Client: The target is a YkuS family protein from an unclassified Ammoniphilus. Its site is a patch of short helices and loops, rich in small and acidic residues.

Target sequence: MPTIAIEQSLREVEKYLRSNGMNVVGIGTNAASDADAFVISGMDQNVMGFAEAATGSPVINAEGKTPEQILRQINHAIPHH

Starting antibody Fv: VH: QVQLVQSGAEVKKPGSSVKVSCKASGGSFSIYYISWVRQAPGQGLEWMGSIKPESGKTNYAQKFQGRVTITADESTSTAYMELSSLRSEDTAVYYCARIPKGRMDHWGQGTLVTVSS VL: DIQMTQSPSSVSASVGDRVTITCRASQGIFSFLNWYQQKPGKAPKLLIYAADKLQSGVPSRFSGSGSGTDFTLTISSLQPEDFATYYCQQNYGSPTFGQGTKVEIK

Computed backbone of the complex, before any changes:
Amino acid sequence: MPTIAIEQSLREVEKYLRSNGMNVVGIGTNAASDADAFVISGMDQNVMGFAEAATGSPVINAEGKTPEQILRQINHAIPHH
Amino acid sequence: QVQLVQSGAEVKKPGSSVKVSCKASGGSFSIYYISWVRQAPGQGLEWMGSIKPESGKTNYAQKFQGRVTITADESTSTAYMELSSLRSEDTAVYYCARIPKGRMDHWGQGTLVTVSS
Amino acid sequence: DIQMTQSPSSVSASVGDRVTITCRASQGIFSFLNWYQQKPGKAPKLLIYAADKLQSGVPSRFSGSGSGTDFTLTISSLQPEDFATYYCQQNYGSPTFGQGTKVEIK
């Protein structure tokens, strides 16, 4: 079960990911340090945008995307494909 | 068992370039970021940059921006780090490391690069 | 960049001692903190990830704790093979390492 760290403002995305078998945690939590992927609103990417290169976990910008599009990006990006 | 094997030691003159290789075996290559970290003699560890081989996506430490180029060849499971305009302070051991989920869980053996006149 | 400050710079201890090394971040990093061991002439070895999670194959005498800005690596009973330099590293932003703590056997 993949662990997805998500910005708290993205409630509809969170609900959709949970209903599709993902373990969702808040980005601003300690549990996010072991996440398989990060989903952000696309606002401030300075630290989070660099996190992908540092953590080796994908960072997906939710801006302008449906929950279904985000799920597809997660499944493509997580190294179990 | 994952292994990262690096190219051999190099001696370089100031102003030249060096390209160090890092060949991965025993696991997936393309889907994991490969980082480059250096260590000057008697000093600590310094991250230089990373690449995800599948996408070619790179990120570089600000200190090395403009001097470092990191590449990968999926067909040979090999990552490369090239550092240009070498100076004496670039003398260091250069390591590659695999970084799944925020941790450098496997490291190459290191490559000593010596920059001297 | 997020600065990581380790303390102490070195420690001299006897076999069997409890050794505690601390690491402080210049800003909050939640639990995005790893610990590495490095012996002379060798590559670093990952010990702890996500602040408190033990890497596979690492002896259980090693443990990590902390979150936010203050982190601790503990060796519960120092062994001769634990003579090494230890580094913390944050992966919340652009990776940075602490300056290292050298553990010497008395």

Consultant: The structures and effects on binding are all computed predictions, with no experiment behind them. H: and L: mark the binder's heavy and light chains, each numbered sequentially, and unprefixed residues are the target's. Each round is compared with the baseline, the best design so far.

Client: What does L:S31D in CDR-L1 do?

Consultant: Predicted affinity falls sharply. The serine hydrogen-bonds to N30, and its backbone to N30 and S33. With aspartate, no reliable pose emerges, perhaps because a larger, charged group fits poorly here.

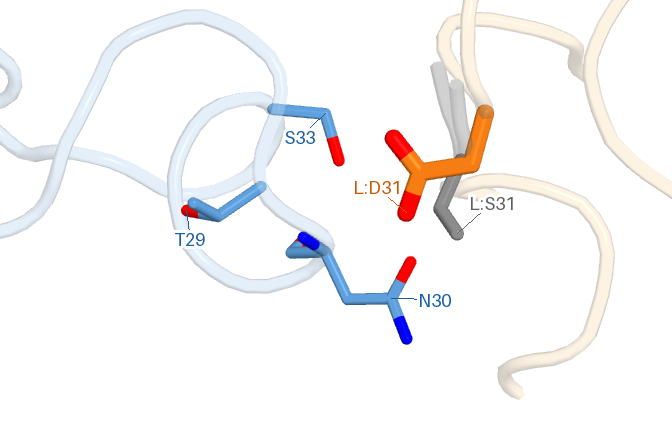
L:S31D near T29, N30 and S33, with the old side chain gray, the new one orange and target residues blue. These views use one predicted model apiece and draw its polar contacts as dashes; a bond that most other predictions lack is treated as absent in the text.

Client: And H:K101N + L:S94M, in the two CDR3 loops?

Consultant: Predicted affinity falls steeply, and the placement becomes uncertain. H:K101 forms salt bridges with D34 and D36, while L:S94 has no stable contact. The lost charge is a likely cause, though the pair doesn't isolate it.

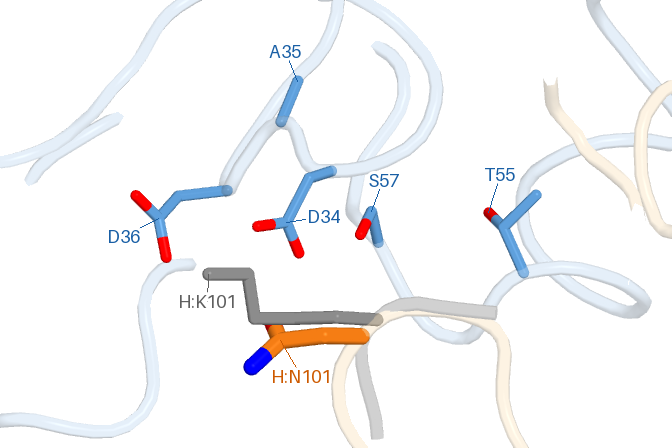
H:K101N overlaid on the baseline pose, near D34, D36 and T55.

Client: What about L:Y92W in CDR-L3?

Consultant: Predicted affinity falls. Tyrosine only grazes V47, whereas tryptophan rests against I27, and L:A50 gains contact with S33. But H:K101 loses its hydrogen bond to the D34 backbone, and L:F30 leaves T29 and N30, suggesting the larger ring shifts the fit.

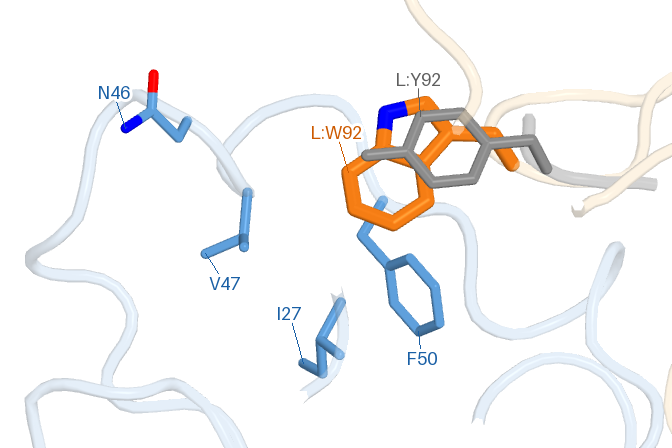
L:Y92W with I27, V47 and F50.

Client: How does H:N59D + L:F32L fare?

Consultant: It brings a large fall in predicted affinity, with no dependable pose. In the baseline, H:N59 in CDR-H2 touches A53, and L:F32 in CDR-L1 lies against A32, S33 and F38. Adding an acid near an acidic surface could hurt, as could removing the ring.

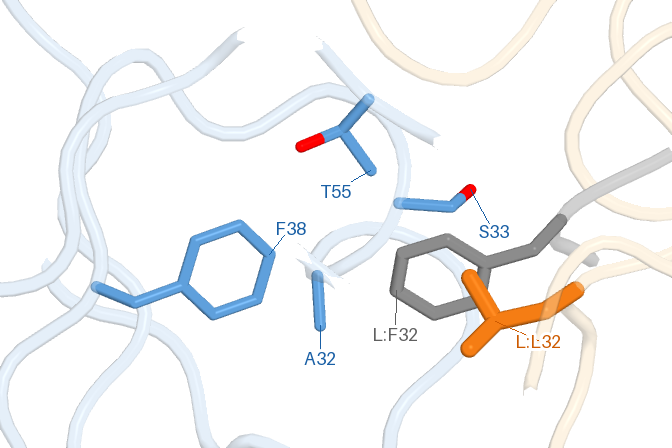
L:F32L with A32, S33 and F38.

Client: And H:R103Y + L:A50D, in CDR-H3 and CDR-L2?

Consultant: Predicted affinity falls far, leaving the complex poorly defined. Tyrosine cannot replace the arginine's salt bridge to D34, and aspartate puts negative charge where alanine brushes S33. Both plausibly worsen the charge match.

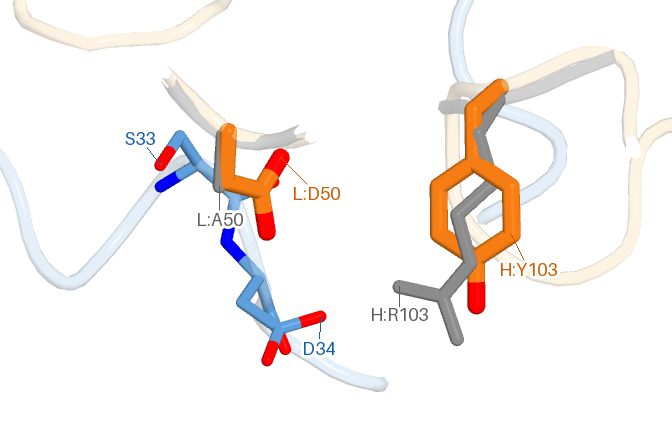
H:R103Y + L:A50D overlaid on the baseline pose, near S33 and D34.

Client: What happens with L:F30L in CDR-L1?

Consultant: Predicted affinity rises, and this becomes the baseline. Phenylalanine covers G28, T29 and N30, while leucine keeps only G28 and T29. A smaller hydrophobic group may sit more comfortably on this loop, but the contacts alone don't explain the gain.

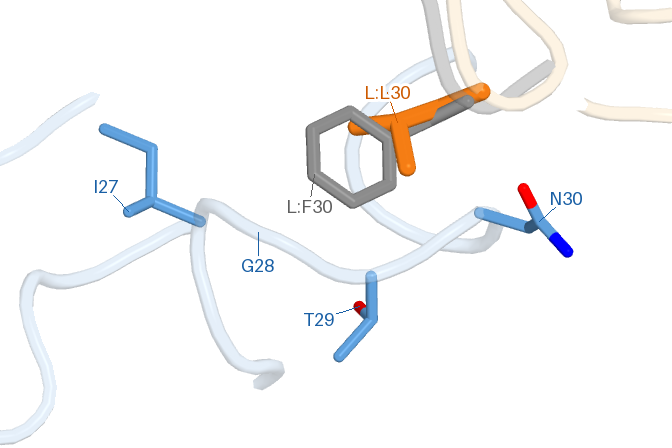
L:F30L with G28, T29 and N30.

Client: What about H:Y33M + L:Y92D?

Consultant: Predicted affinity falls heavily, with no trustworthy pose. H:Y33 in CDR-H1 hydrogen-bonds to E52 and lies against E52 and G56, while L:Y92 now rests on F50. Methionine lacks the hydroxyl and aspartate is a poor partner for F50, so either may be responsible.

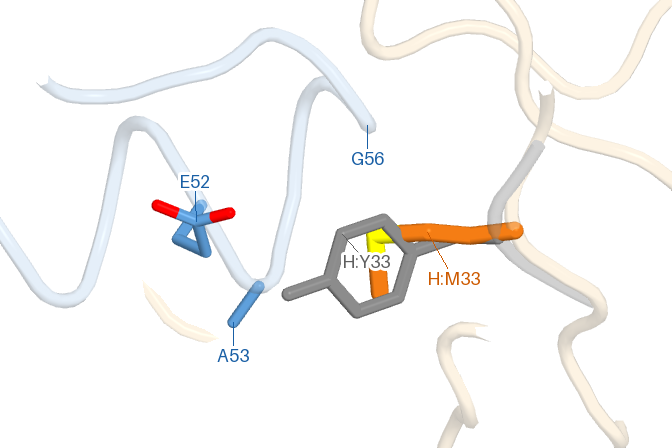
H:Y33M overlaid on the baseline pose, near E52, A53 and G56.

Client: And L:Y92L alone?

Consultant: The fall in predicted affinity is large. Leucine gives up F50 and merely skims A51 and A54. Since tryptophan also loses, this position seems to need tyrosine's particular shape or hydroxyl.

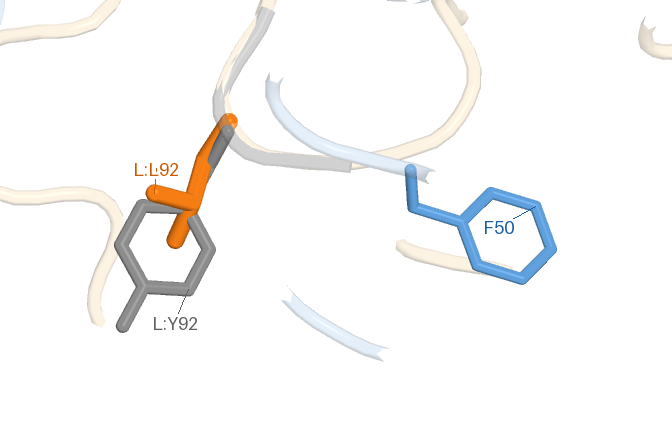
L:Y92L beside F50.

Client: What does H:G102L in CDR-H3 do?

Consultant: Predicted affinity falls sharply, and no clear pose remains. The glycine's backbone hydrogen-bonds to the backbone of T55, an approach that probably leaves no room for leucine.

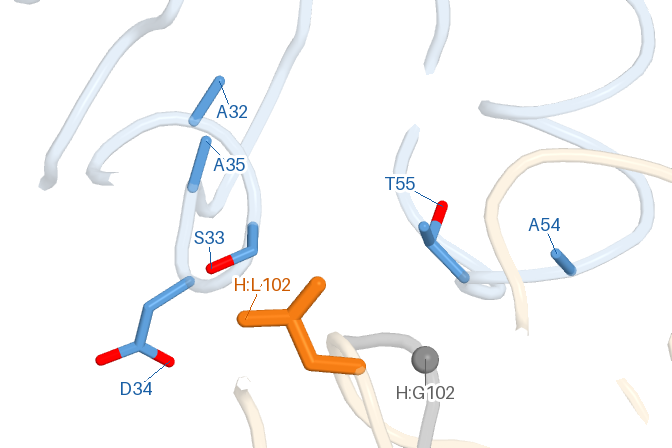
H:G102L overlaid on the baseline pose, near S33, D34, A54 and T55.

Client: How about H:Y33W + L:S31A?

Consultant: Predicted affinity rises, so both join the baseline. Tryptophan hydrogen-bonds to the E52 backbone and adds A53 to the contacts with E52 and G56. Alanine loses serine's side-chain bond to N30 but keeps the backbone bonds to N30 and S33. Broader packing may help, though neither substitution can take the credit alone.

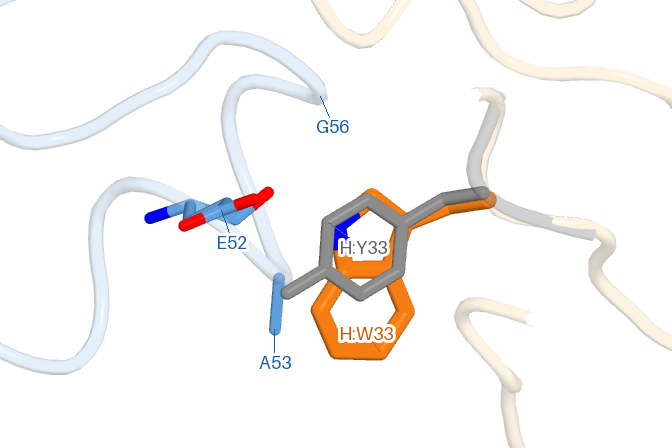
H:Y33W with E52, A53 and G56.

Client: And H:K101S?

Consultant: Predicted affinity falls a long way, with no settled pose. Serine is too short and lacks the charge to bridge D34 and D36. This round isolates the lysine and supports its role as an anchor.

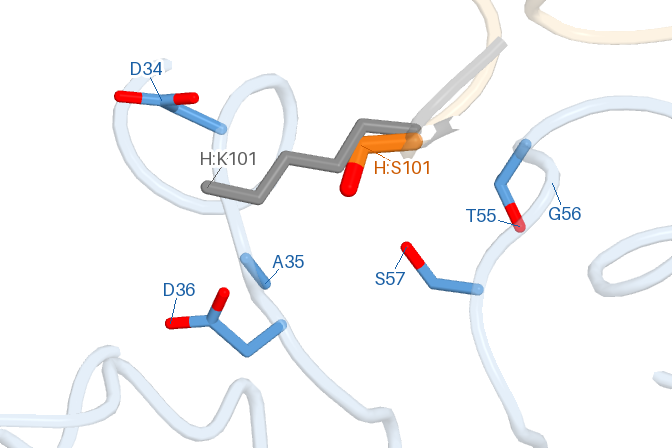
H:K101S overlaid on the baseline pose, near D34, D36 and T55.

Client: What about L:G93A in CDR-L3?

Consultant: Predicted affinity holds about level, and the baseline keeps glycine. Both residues graze A54, and alanine also brushes G49, apparently too lightly to matter.

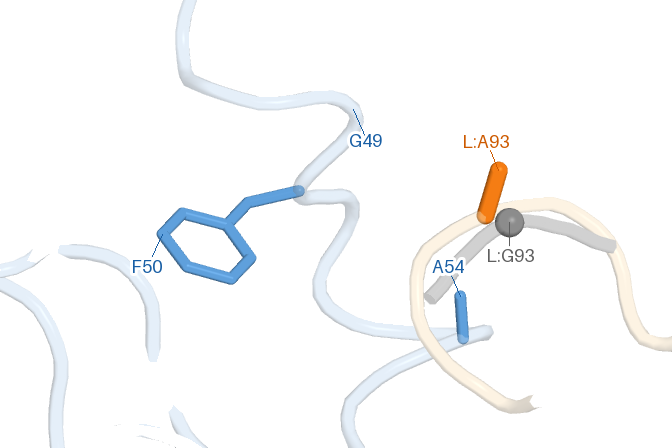
L:G93A with G49, F50 and A54.

Client: What comes of H:W33N?

Consultant: There is little change in predicted affinity, so tryptophan stays. Asparagine keeps only the packing against G56, but hydrogen-bonds to the backbones of E52 and A53, while H:S50 gains a bond to the A53 backbone. Polar contacts seem to compensate for the lost ring.

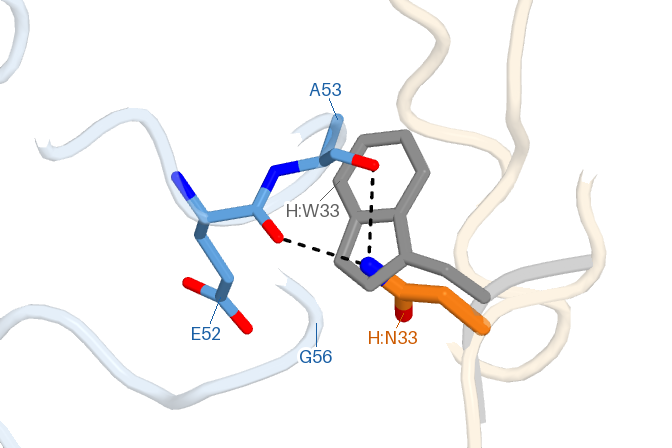
H:W33N with E52, A53 and G56.

Client: And L:N91Y in CDR-L3?

Consultant: This time predicted affinity rises, and the substitution enters the baseline. Asparagine hardly reaches A54 and T55. Tyrosine lies against S33 and hydrogen-bonds to its backbone, probably filling space the shorter residue leaves open.

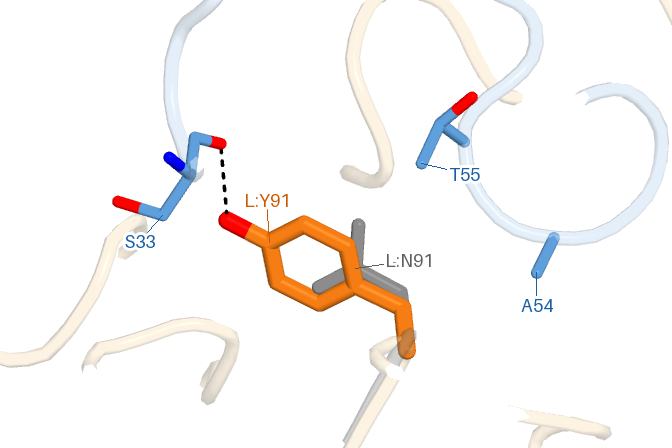
L:N91Y with S33, A54 and T55.

Client: How does L:L30I + L:Y49M do?

Consultant: Predicted affinity falls steeply. Isoleucine adds N30 to leucine's contacts, and methionine, in the framework, presses on D34, which tyrosine only grazes. However, L:A31 loses its backbone bond to N30. Isoleucine's branching may disturb CDR-L1, but the two effects can't be separated.

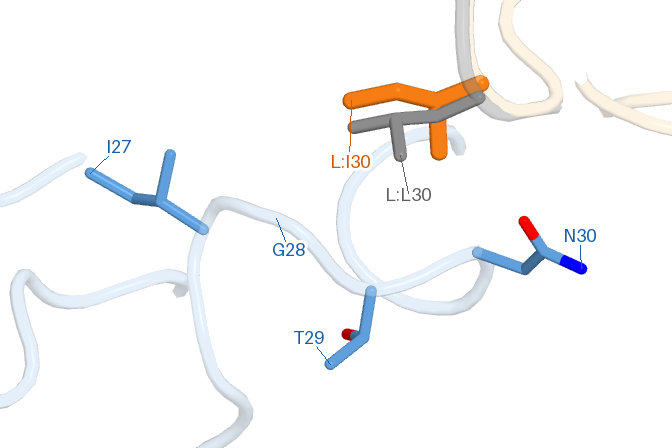
L:L30I with G28, T29 and N30.

Client: What about H:I99L + L:P95I, in the CDR3 loops?

Consultant: Predicted affinity is essentially unchanged, and neither is kept. Leucine skims A53 through G56 as H:I99 does, and isoleucine retains proline's contact with A54. L:F32 and L:Y92 gain packing against F50, and L:Y91 against T55, without evident benefit.

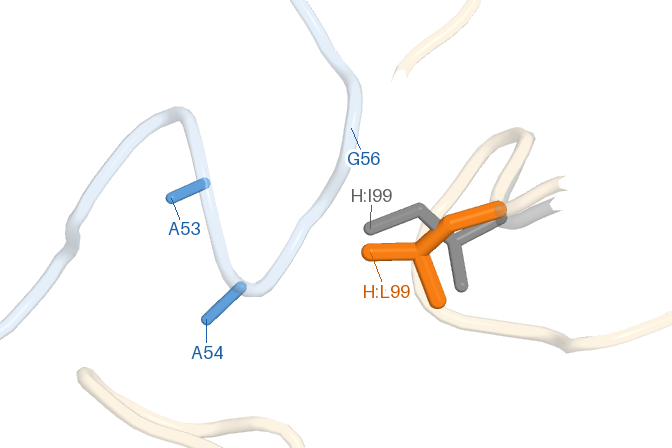
H:I99L with A53, A54 and G56.

Client: And L:Y91T?

Consultant: A large fall in predicted affinity follows. Threonine loses the packing and hydrogen bond at S33 and scarcely meets A54 and T55. Although L:F32 gains T55, the H:R103 salt bridge to D34 disappears. Like asparagine, threonine appears too short.

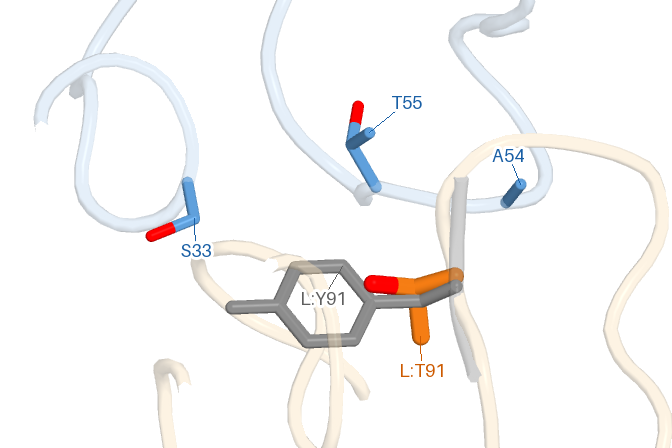
L:Y91T with S33, A54 and T55.

Client: Which design is best overall?

Consultant: The one carrying H:Y33W + L:F30L + L:S31A + L:N91Y. Its predicted affinity is far above the starting design's, and its interface is modelled with confidence.

Final sequence: VH: QVQLVQSGAEVKKPGSSVKVSCKASGGSFSIYWISWVRQAPGQGLEWMGSIKPESGKTNYAQKFQGRVTITADESTSTAYMELSSLRSEDTAVYYCARIPKGRMDHWGQGTLVTVSS VL: DIQMTQSPSSVSASVGDRVTITCRASQGILAFLNWYQQKPGKAPKLLIYAADKLQSGVPSRFSGSGSGTDFTLTISSLQPEDFATYYCQQYYGSPTFGQGTKVEIK

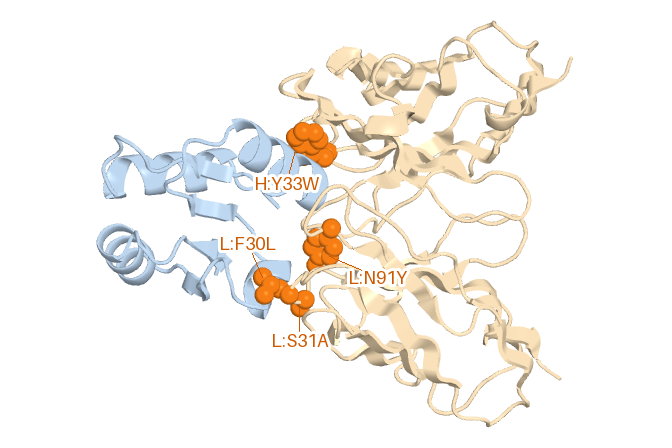
The final complex, with the target pale blue, the binder pale orange and the substituted side chains as orange spheres.

Client: So what does this target want from a binder?

Consultant: The predictions favor positive charge facing its acids: H:K101 at D34 and D36, H:R103 at D34, and H:K52 and H:K57 at E52. Of these, only H:K101 is tested alone. They also favor small residues where the binder's backbone makes the hydrogen bonds, with glycine at H:102 and alanine or serine at L:31.

Around these, they prefer leucine at L:30 over G28 and T29, tyrosine at L:91 reaching S33, and tyrosine at L:92. L:F32 looks worth keeping, on evidence from a paired substitution. H:33 can meet the stretch from E52 to G56 through either tryptophan's packing or asparagine's hydrogen bonds.

They argue against new acids at the interface, bulk at H:102, and short side chains at H:101 or L:91. Extra packing is a poor guide on its own, especially when it costs an existing hydrogen bond or salt bridge.